# Minibinder design against a Pichia thioredoxin domain-containing protein

The target is a thioredoxin domain-containing protein from Pichia, possibly just one domain of it. Its binding site combines a helical surface with neighboring loops, and the binder is a 68-residue miniprotein. All structures and binding outcomes here are computational predictions, not measurements.

Target sequence: MAEVSVGSTIPDIPVYYLPPTVGDVCVYAPSKININELEHPTVVVVVPGAFTPTCSEKHVPGFLTTSAIGHLKDAGVKNLLILSTDSPFITRAWGENLSSGKKEILKELQDGYIKFVSDASAELLTKLGLVGEPNDLFAKYGLRGLRSALIIDSSGKVKYVGVEKVKGAVSDSGIEAVLDALKK

Starting binder: GDDFDDPDDLYLLRNAYFRRMLRYVARKSGLSRREVLRLAKQLAESSPFKRRSAIFYVVALFVEYYSQ

Predicted complex (target, then binder):
């Protein structure tokens, strides 16, 4: 059951980040990001796992188009975060993989507008109440995030919480639902 | 040959980050890039992911291992 609600602030619990490669620069020591310290509005897309079929084929690609990014920017969104409990080495690799052949999207990743971030300890997602069922395939080998999307408004407060209730569905956490919520 | 006829090699090796991971792991492990890729393919066979994603994922795990 989700503990996060509209009007909440995100807890001061960091996520971890490895930036994509730019030129010959590749960082191998993850850095901390406190989501509350980012510029807002911020969209956070929570997924059960990097490289998994629904996340990689349906959910996250909906956000990774020039049209989607353009609409998010037009709505004033300053950051797009893709969050899972995979390690930062996996989340970075996943972002680089999903951006393959998409020059404009790769640029947004390299510029830091899009960040693939890690809550490997699941500390943040547990505090938010966005962790999955213990019986899930991946929960056997670690806690996993519930498929969801959050919007943090310009004041730093949660404006929207869309948690998927049907396994494998992309509805309230998809790009269309997020863009609709941003208009309100 | 199998190594040079694998259609996923073209897809994977087009990705600049994938090539960087191979170079890093090869340097740290003392294996060639070709050997690293071959091992990643073997490990990827047990993965529920699509083969291209599984190989990418496994090489990222190698990077993580050598970055501890």

In the starting model, binder helix 2 lies against the target's Thr21 to Tyr28 loop and its helical residues Arg92, Ala93 and Glu96. Binder helix 4 covers the target's hydrophobic Phe51, Phe89 and Ile90. Each variant is built from, and compared with, the working design, meaning the best one so far.

## The aromatic contacts and their surroundings

Variant 1 changes aspartate 5 to asparagine and tyrosine 24 to phenylalanine, and comes out far behind in the prediction. Binder Asp5 is a loop residue with no stable target contact, while Tyr24 on helix 2 rests against target Tyr28. The variant cannot be placed reliably, so the structure does not show whether the lost charge or the lost hydroxyl matters.

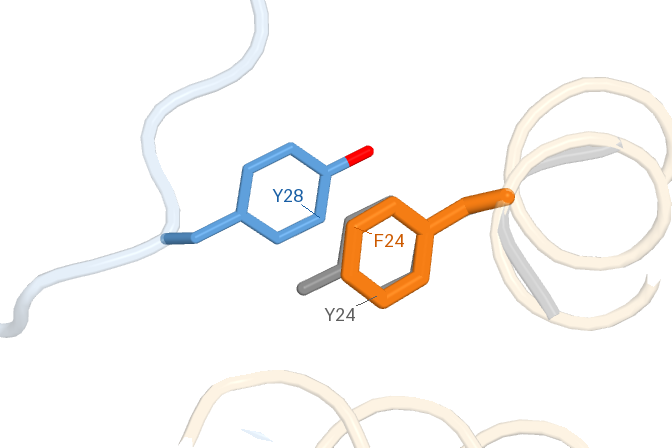
Tyrosine 24 to phenylalanine beside target Tyr28, overlaid on the earlier pose, with the old side chain gray, the new one orange and the target blue. These views use one predicted model apiece and draw its polar contacts as dashes; the text goes by what most predictions agree on, which may be fewer bonds.

Variant 2 pairs tyrosine 24 to phenylalanine with phenylalanine 56 to isoleucine. Computed binding goes down sharply. Binder Phe24 still meets target Tyr28, but on helix 4 the smaller Ile56 keeps only target Phe51, losing Ala93 and Asn97. Binder Tyr17 trades target Arg92 for Leu106 and Gln110, and binder Asn15 loses its hydrogen bond to the target's Glu96 backbone, suggesting a wider rearrangement.

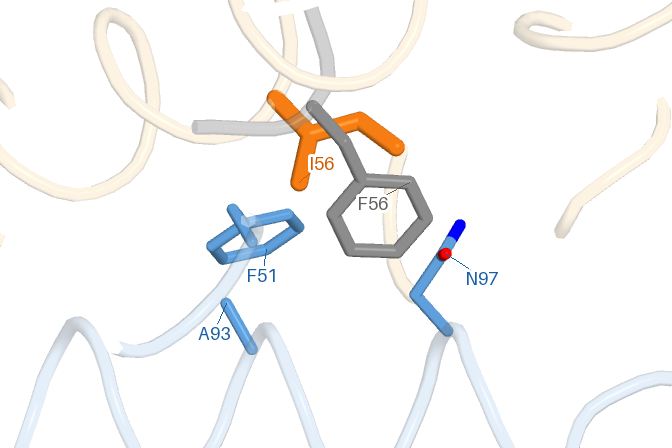
Phenylalanine 56 to isoleucine, with target Phe51, Ala93 and Asn97.

Variant 3, phenylalanine 49 to histidine with glutamate 64 to aspartate, is predicted to weaken binding greatly. The binder's loop residue Phe49 normally covers target Phe51 and Thr52, and its Glu64 on helix 4 hydrogen-bonds to target Ser87 while lying against Phe89. No dependable complex emerges. A more polar ring may suit the hydrophobic patch poorly, or the shorter acid may fall short of its partner.

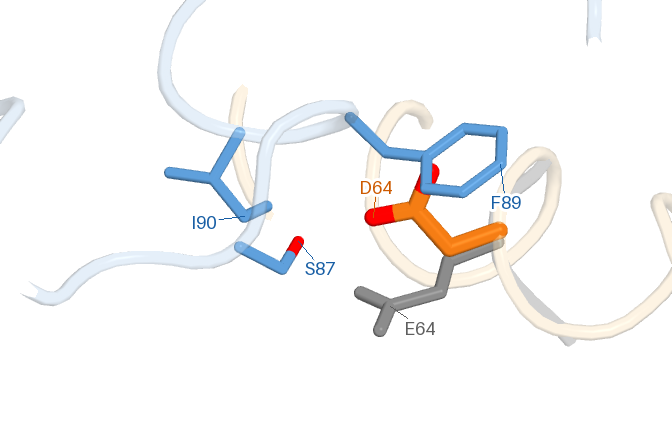
Glutamate 64 to aspartate, overlaid on the earlier pose, with target Ser87, Phe89 and Ile90.

Variant 4 changes leucine 13 to methionine and serine 46 to glutamate, and comes out ahead in the prediction. These positions, on binder helices 1 and 3, have no lasting target contact before or after, so contacts do not explain the gain. Both substitutions enter the working design.

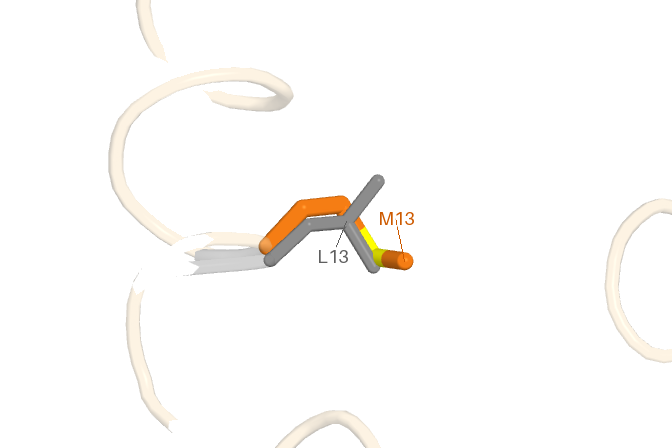
Leucine 13 to methionine, with no target residue near enough to draw.

## The surfaces around target Phe51 and Tyr28

Variant 5 combines glutamate 45 to alanine, serine 53 to alanine and phenylalanine 56 to isoleucine. The modelled interaction gets much weaker. Binder position 45 on helix 3 has no steady partner either way, and position 53 on helix 4 stays against target Phe51. Binder Ile56 again misses target Ala93 and Asn97, while binder Asn15 loses hydrogen bonds to target Glu96 and Ser100. Looser packing against the target helix may contribute.

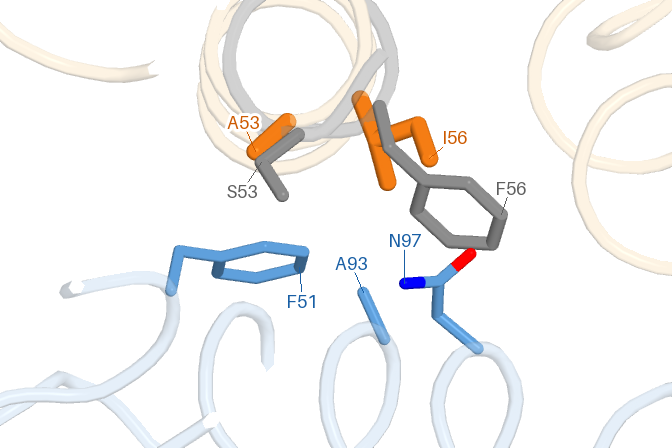
Phenylalanine 56 to isoleucine and serine 53 to alanine, with target Phe51, Ala93 and Asn97.

In variant 6, tyrosine 24 to phenylalanine and serine 53 to alanine leave computed binding essentially unchanged. Each removes a hydroxyl while preserving a contact, with target Tyr28 and Phe51 respectively. The two hydroxyls therefore seem dispensable here. The working design stays as it is.

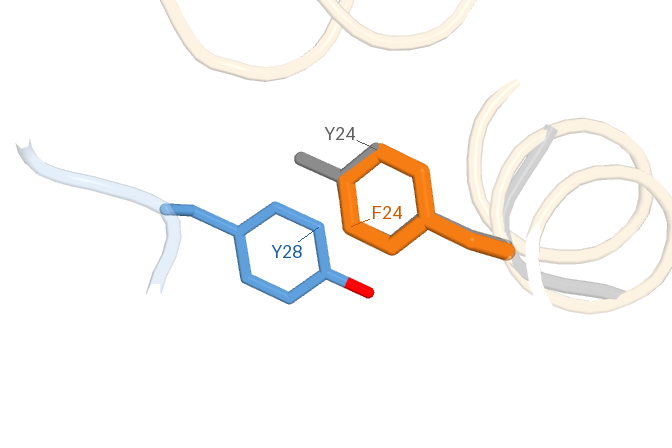
Tyrosine 24 to phenylalanine, with target Tyr28.

Variant 7 brings together tyrosine 24 to phenylalanine, serine 53 to alanine and phenylalanine 56 to isoleucine, and is predicted to strengthen binding. Binder Phe24 now reaches target Val27 as well as Tyr28. Binder Ala53 stays on target Phe51, and Ile56 touches the target's Phe51 and Asn97. Binder Tyr11 gains a hydrogen bond to target Asn97, and Tyr17 gains contact with target Tyr28, although it loses its hydrogen bond to target Arg92. Binder Asn15 again loses both hydrogen bonds, so that loss alone is unlikely to explain variant 5.

Only Ile56 separates this sequence from variant 6, so it helps the prediction in this setting. Since variants 2 and 5 also carry it, its value appears to depend on the rest of the binder. All three substitutions are carried forward.

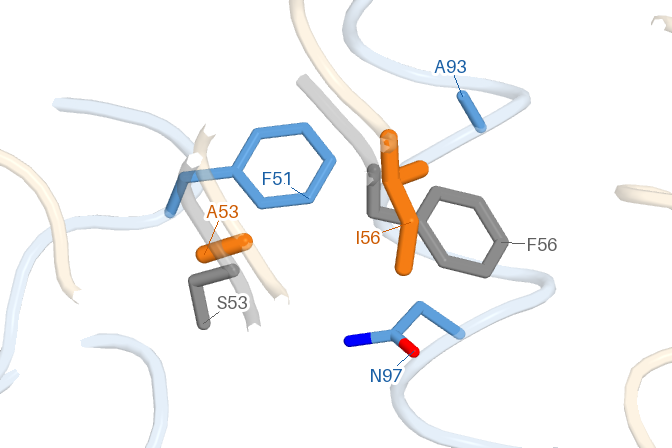
Phenylalanine 56 to isoleucine and serine 53 to alanine, beside target Phe51, Ala93 and Asn97.

## The target's Thr21 loop and Ile90 patch

Variant 8 changes arginine 20 to asparagine and valine 25 to isoleucine, both on helix 2, and is computed to be highly unfavorable. Binder Arg20 hydrogen-bonds to the target's Thr21 backbone and lies against Gly23, despite the nearby positive charge of target Arg92. The shorter asparagine only grazes that loop, and binder position 25 has no regular target contact in either form. Binder Tyr17 also slips from target Tyr28, Arg92 and Ala93 toward Thr21, Leu106 and Gln110. Arginine's reach may help keep helix 2 seated.

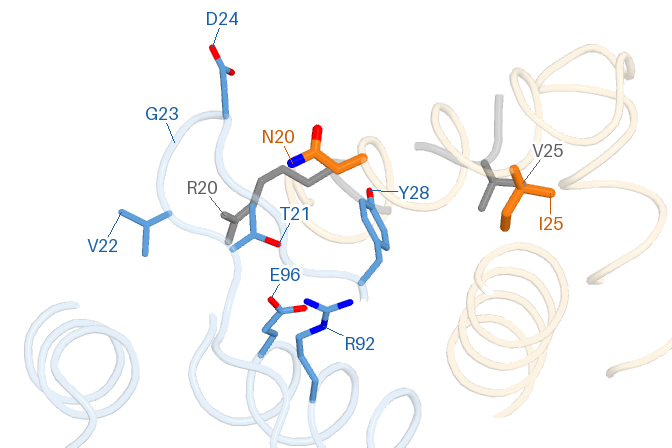
Arginine 20 to asparagine and valine 25 to isoleucine, with target Thr21, Gly23, Asp24 and Arg92.

With arginine 20 to methionine, leucine 61 to methionine and glutamate 64 to proline, variant 9 falls far behind in the prediction. Its placement is uncertain, including whether Met61 on helix 4 retains leucine's contact with target Ile90. A methionine side chain cannot replace arginine's hydrogen bond to target Thr21. Proline cannot replace glutamate's bond to target Ser87 and may also distort the helix.

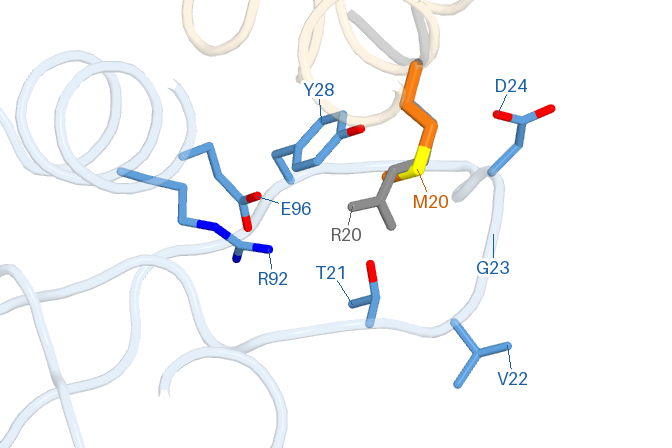
Arginine 20 to methionine, overlaid on the earlier pose, with target Thr21, Gly23, Asp24 and Arg92.

Variant 10 changes arginine 20 to tyrosine, leucine 61 to isoleucine and glutamate 64 to glutamine. Computed binding drops steeply, and the model settles on no trustworthy arrangement. Two charges disappear, beside the target's Thr21 loop and Ser87, and a β-branched residue less suited to helices replaces the leucine on target Ile90. Any of these could be responsible.

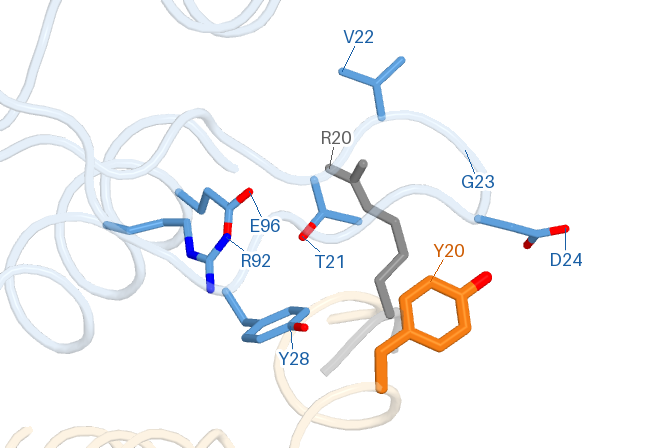
Arginine 20 to tyrosine, with target Thr21, Gly23, Asp24 and Arg92.

## Along the target helix toward Ser100

Variant 11 carries asparagine 15 to histidine, isoleucine 56 to leucine and tyrosine 57 to phenylalanine, which together are predicted to weaken binding severely. In the working design, loop residue Asn15 touches target Ser100, Ile56 meets target Phe51 and Asn97, and Tyr57 spans target Phe51 and Ile90. The two helix 4 substitutions are chemically modest, but without a reliable complex the loss cannot be traced.

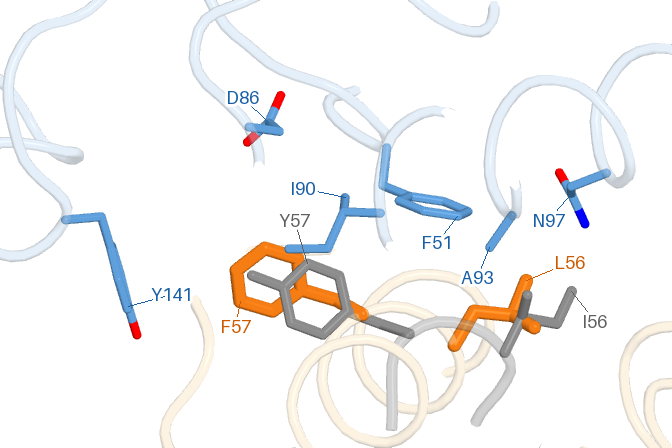
Isoleucine 56 to leucine and tyrosine 57 to phenylalanine, with target Phe51, Ile90, Ala93 and Asn97.

Variant 12 changes asparagine 15 to serine, tyrosine 17 to valine and phenylalanine 24 to tryptophan. The modelled interaction becomes far weaker, with no well-defined binding mode. Binder Tyr17 ordinarily spans target Tyr28, Arg92, Ala93 and Glu96, probably too broad a surface for valine. Tryptophan could also crowd target Val27 and Tyr28, and serine may not reach target Ser100.

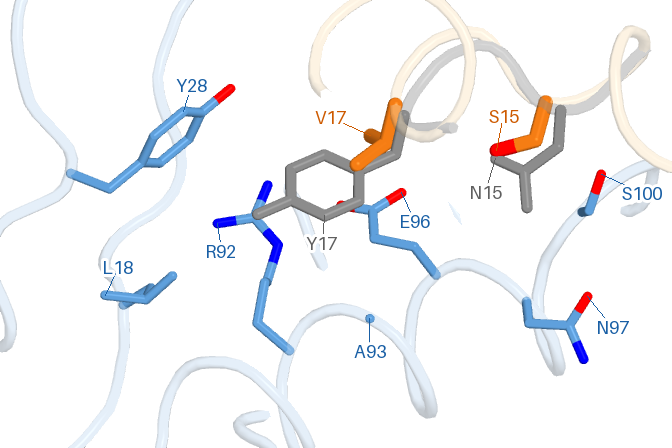
Tyrosine 17 to valine and asparagine 15 to serine, overlaid on the earlier pose, with target Tyr28, Arg92, Glu96 and Ser100.

## Binder helix 2 and the interface rim

In variant 13, arginine 20 to glutamate and lysine 28 to arginine send computed binding far down. Binder Glu20 merely brushes target Thr21, and Arg28 on helix 2 loses lysine's hydrogen bond to the target's Cys26 backbone. Binder Tyr17 leaves target Tyr28 and Arg92, and Tyr11 releases target Asn97. Glutamate might seem a good neighbor for target Arg92, but it cannot donate arginine's hydrogen bond and may be repelled by target Asp24.

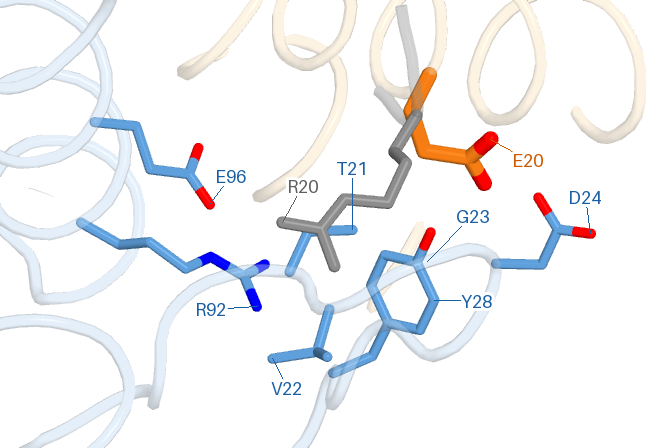
Arginine 20 to glutamate, with target Thr21, Gly23, Asp24 and Arg92.

Variant 14, arginine 14 to threonine with tyrosine 17 to isoleucine, is computed to be strongly unfavorable. Binder position 14 on helix 1 gives up only a glancing contact with target Ser100, whereas Ile17 retains just target Glu96 from tyrosine's broad footprint. Binder Met21 also loses target Ala93. New contacts, including a salt bridge from binder Arg20 to target Asp24, do not compensate. The missing ring is the likelier cause, though it is not tested alone.

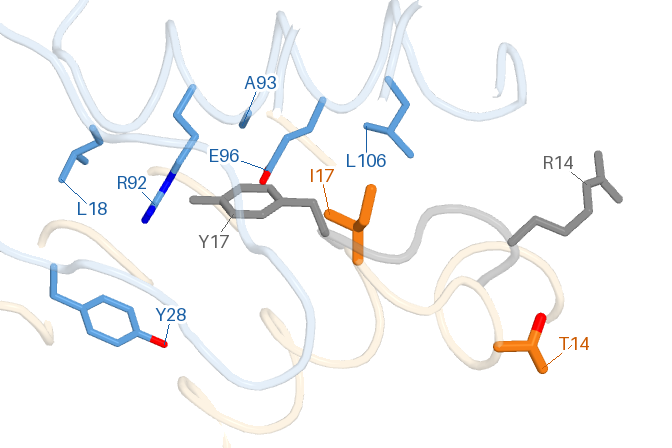
Tyrosine 17 to isoleucine and arginine 14 to threonine, with target Tyr28, Arg92, Ala93 and Glu96.

Variant 15 changes tyrosine 11 to glutamate, lysine 28 to tyrosine and glutamine 68 to phenylalanine, and trails by a wide margin in the prediction. Binder Tyr11 on helix 1 and Lys28 normally hydrogen-bond to the target's Asn97 and Cys26 backbone respectively, while the binder's terminal Gln68 has no fixed partner. Disrupting those bonds is a plausible cause, but the variant's position is too uncertain to tell.

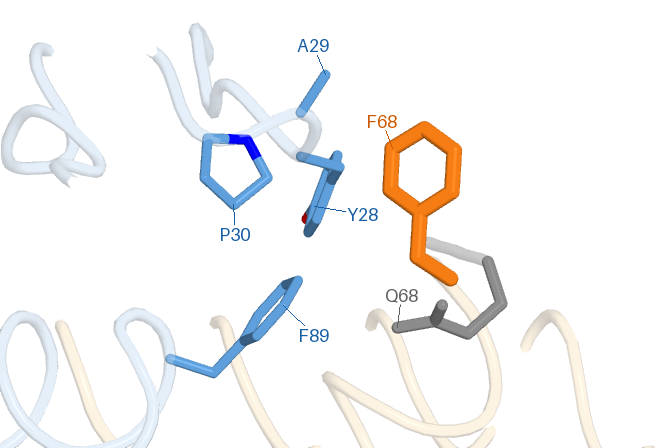
Glutamine 68 to phenylalanine, with target Tyr28, Ala29, Pro30 and Phe89.

## The interface as a whole

Variant 7 is the best design overall, far ahead of the start in the prediction. It differs from the starting binder by Met13, Phe24, Glu46, Ala53 and Ile56.

Final binder: GDDFDDPDDLYLMRNAYFRRMLRFVARKSGLSRREVLRLAKQLAEESPFKRRAAIIYVVALFVEYYSQ

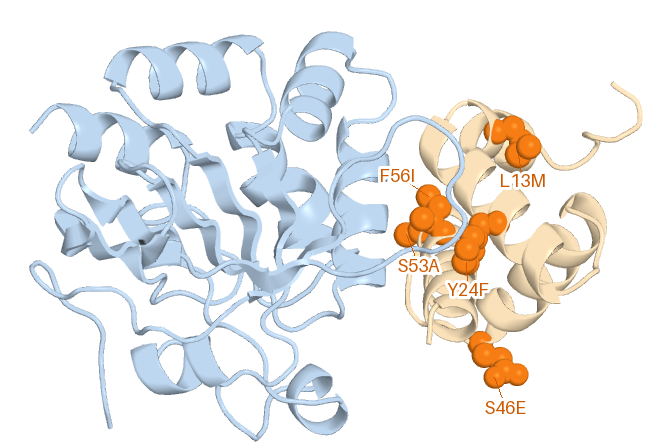
The final complex, with the target pale blue, the binder pale orange and side chains that differ from the start as orange spheres.

The predictions favor a largely hydrophobic binder face, with Phe49, Ala53, Ile56 and Tyr57 around target Phe51, Ala60 and Leu61 on target Ile90, and Val63 on target Tyr28 and Phe89. Isoleucine at binder position 56 is favored only alongside the other retained substitutions. On helix 2, the models prefer aromatic rings: Tyr17 across target Tyr28 and the Arg92 helix, and Phe24 against target Val27 and Tyr28.

Around this core, the favored design uses long polar side chains. Binder Arg20, Arg27 and Lys28 hydrogen-bond to the target's loop backbone, Arg23 and Lys50 pair with target Asp24 and Glu57, and Tyr11 and Glu64 bond to target Asn97 and Ser87. The predictions argue against aliphatic replacements for binder Tyr17 and against giving up Arg20, Lys28 or Glu64, although each of these cautions rests on variants with more than one substitution.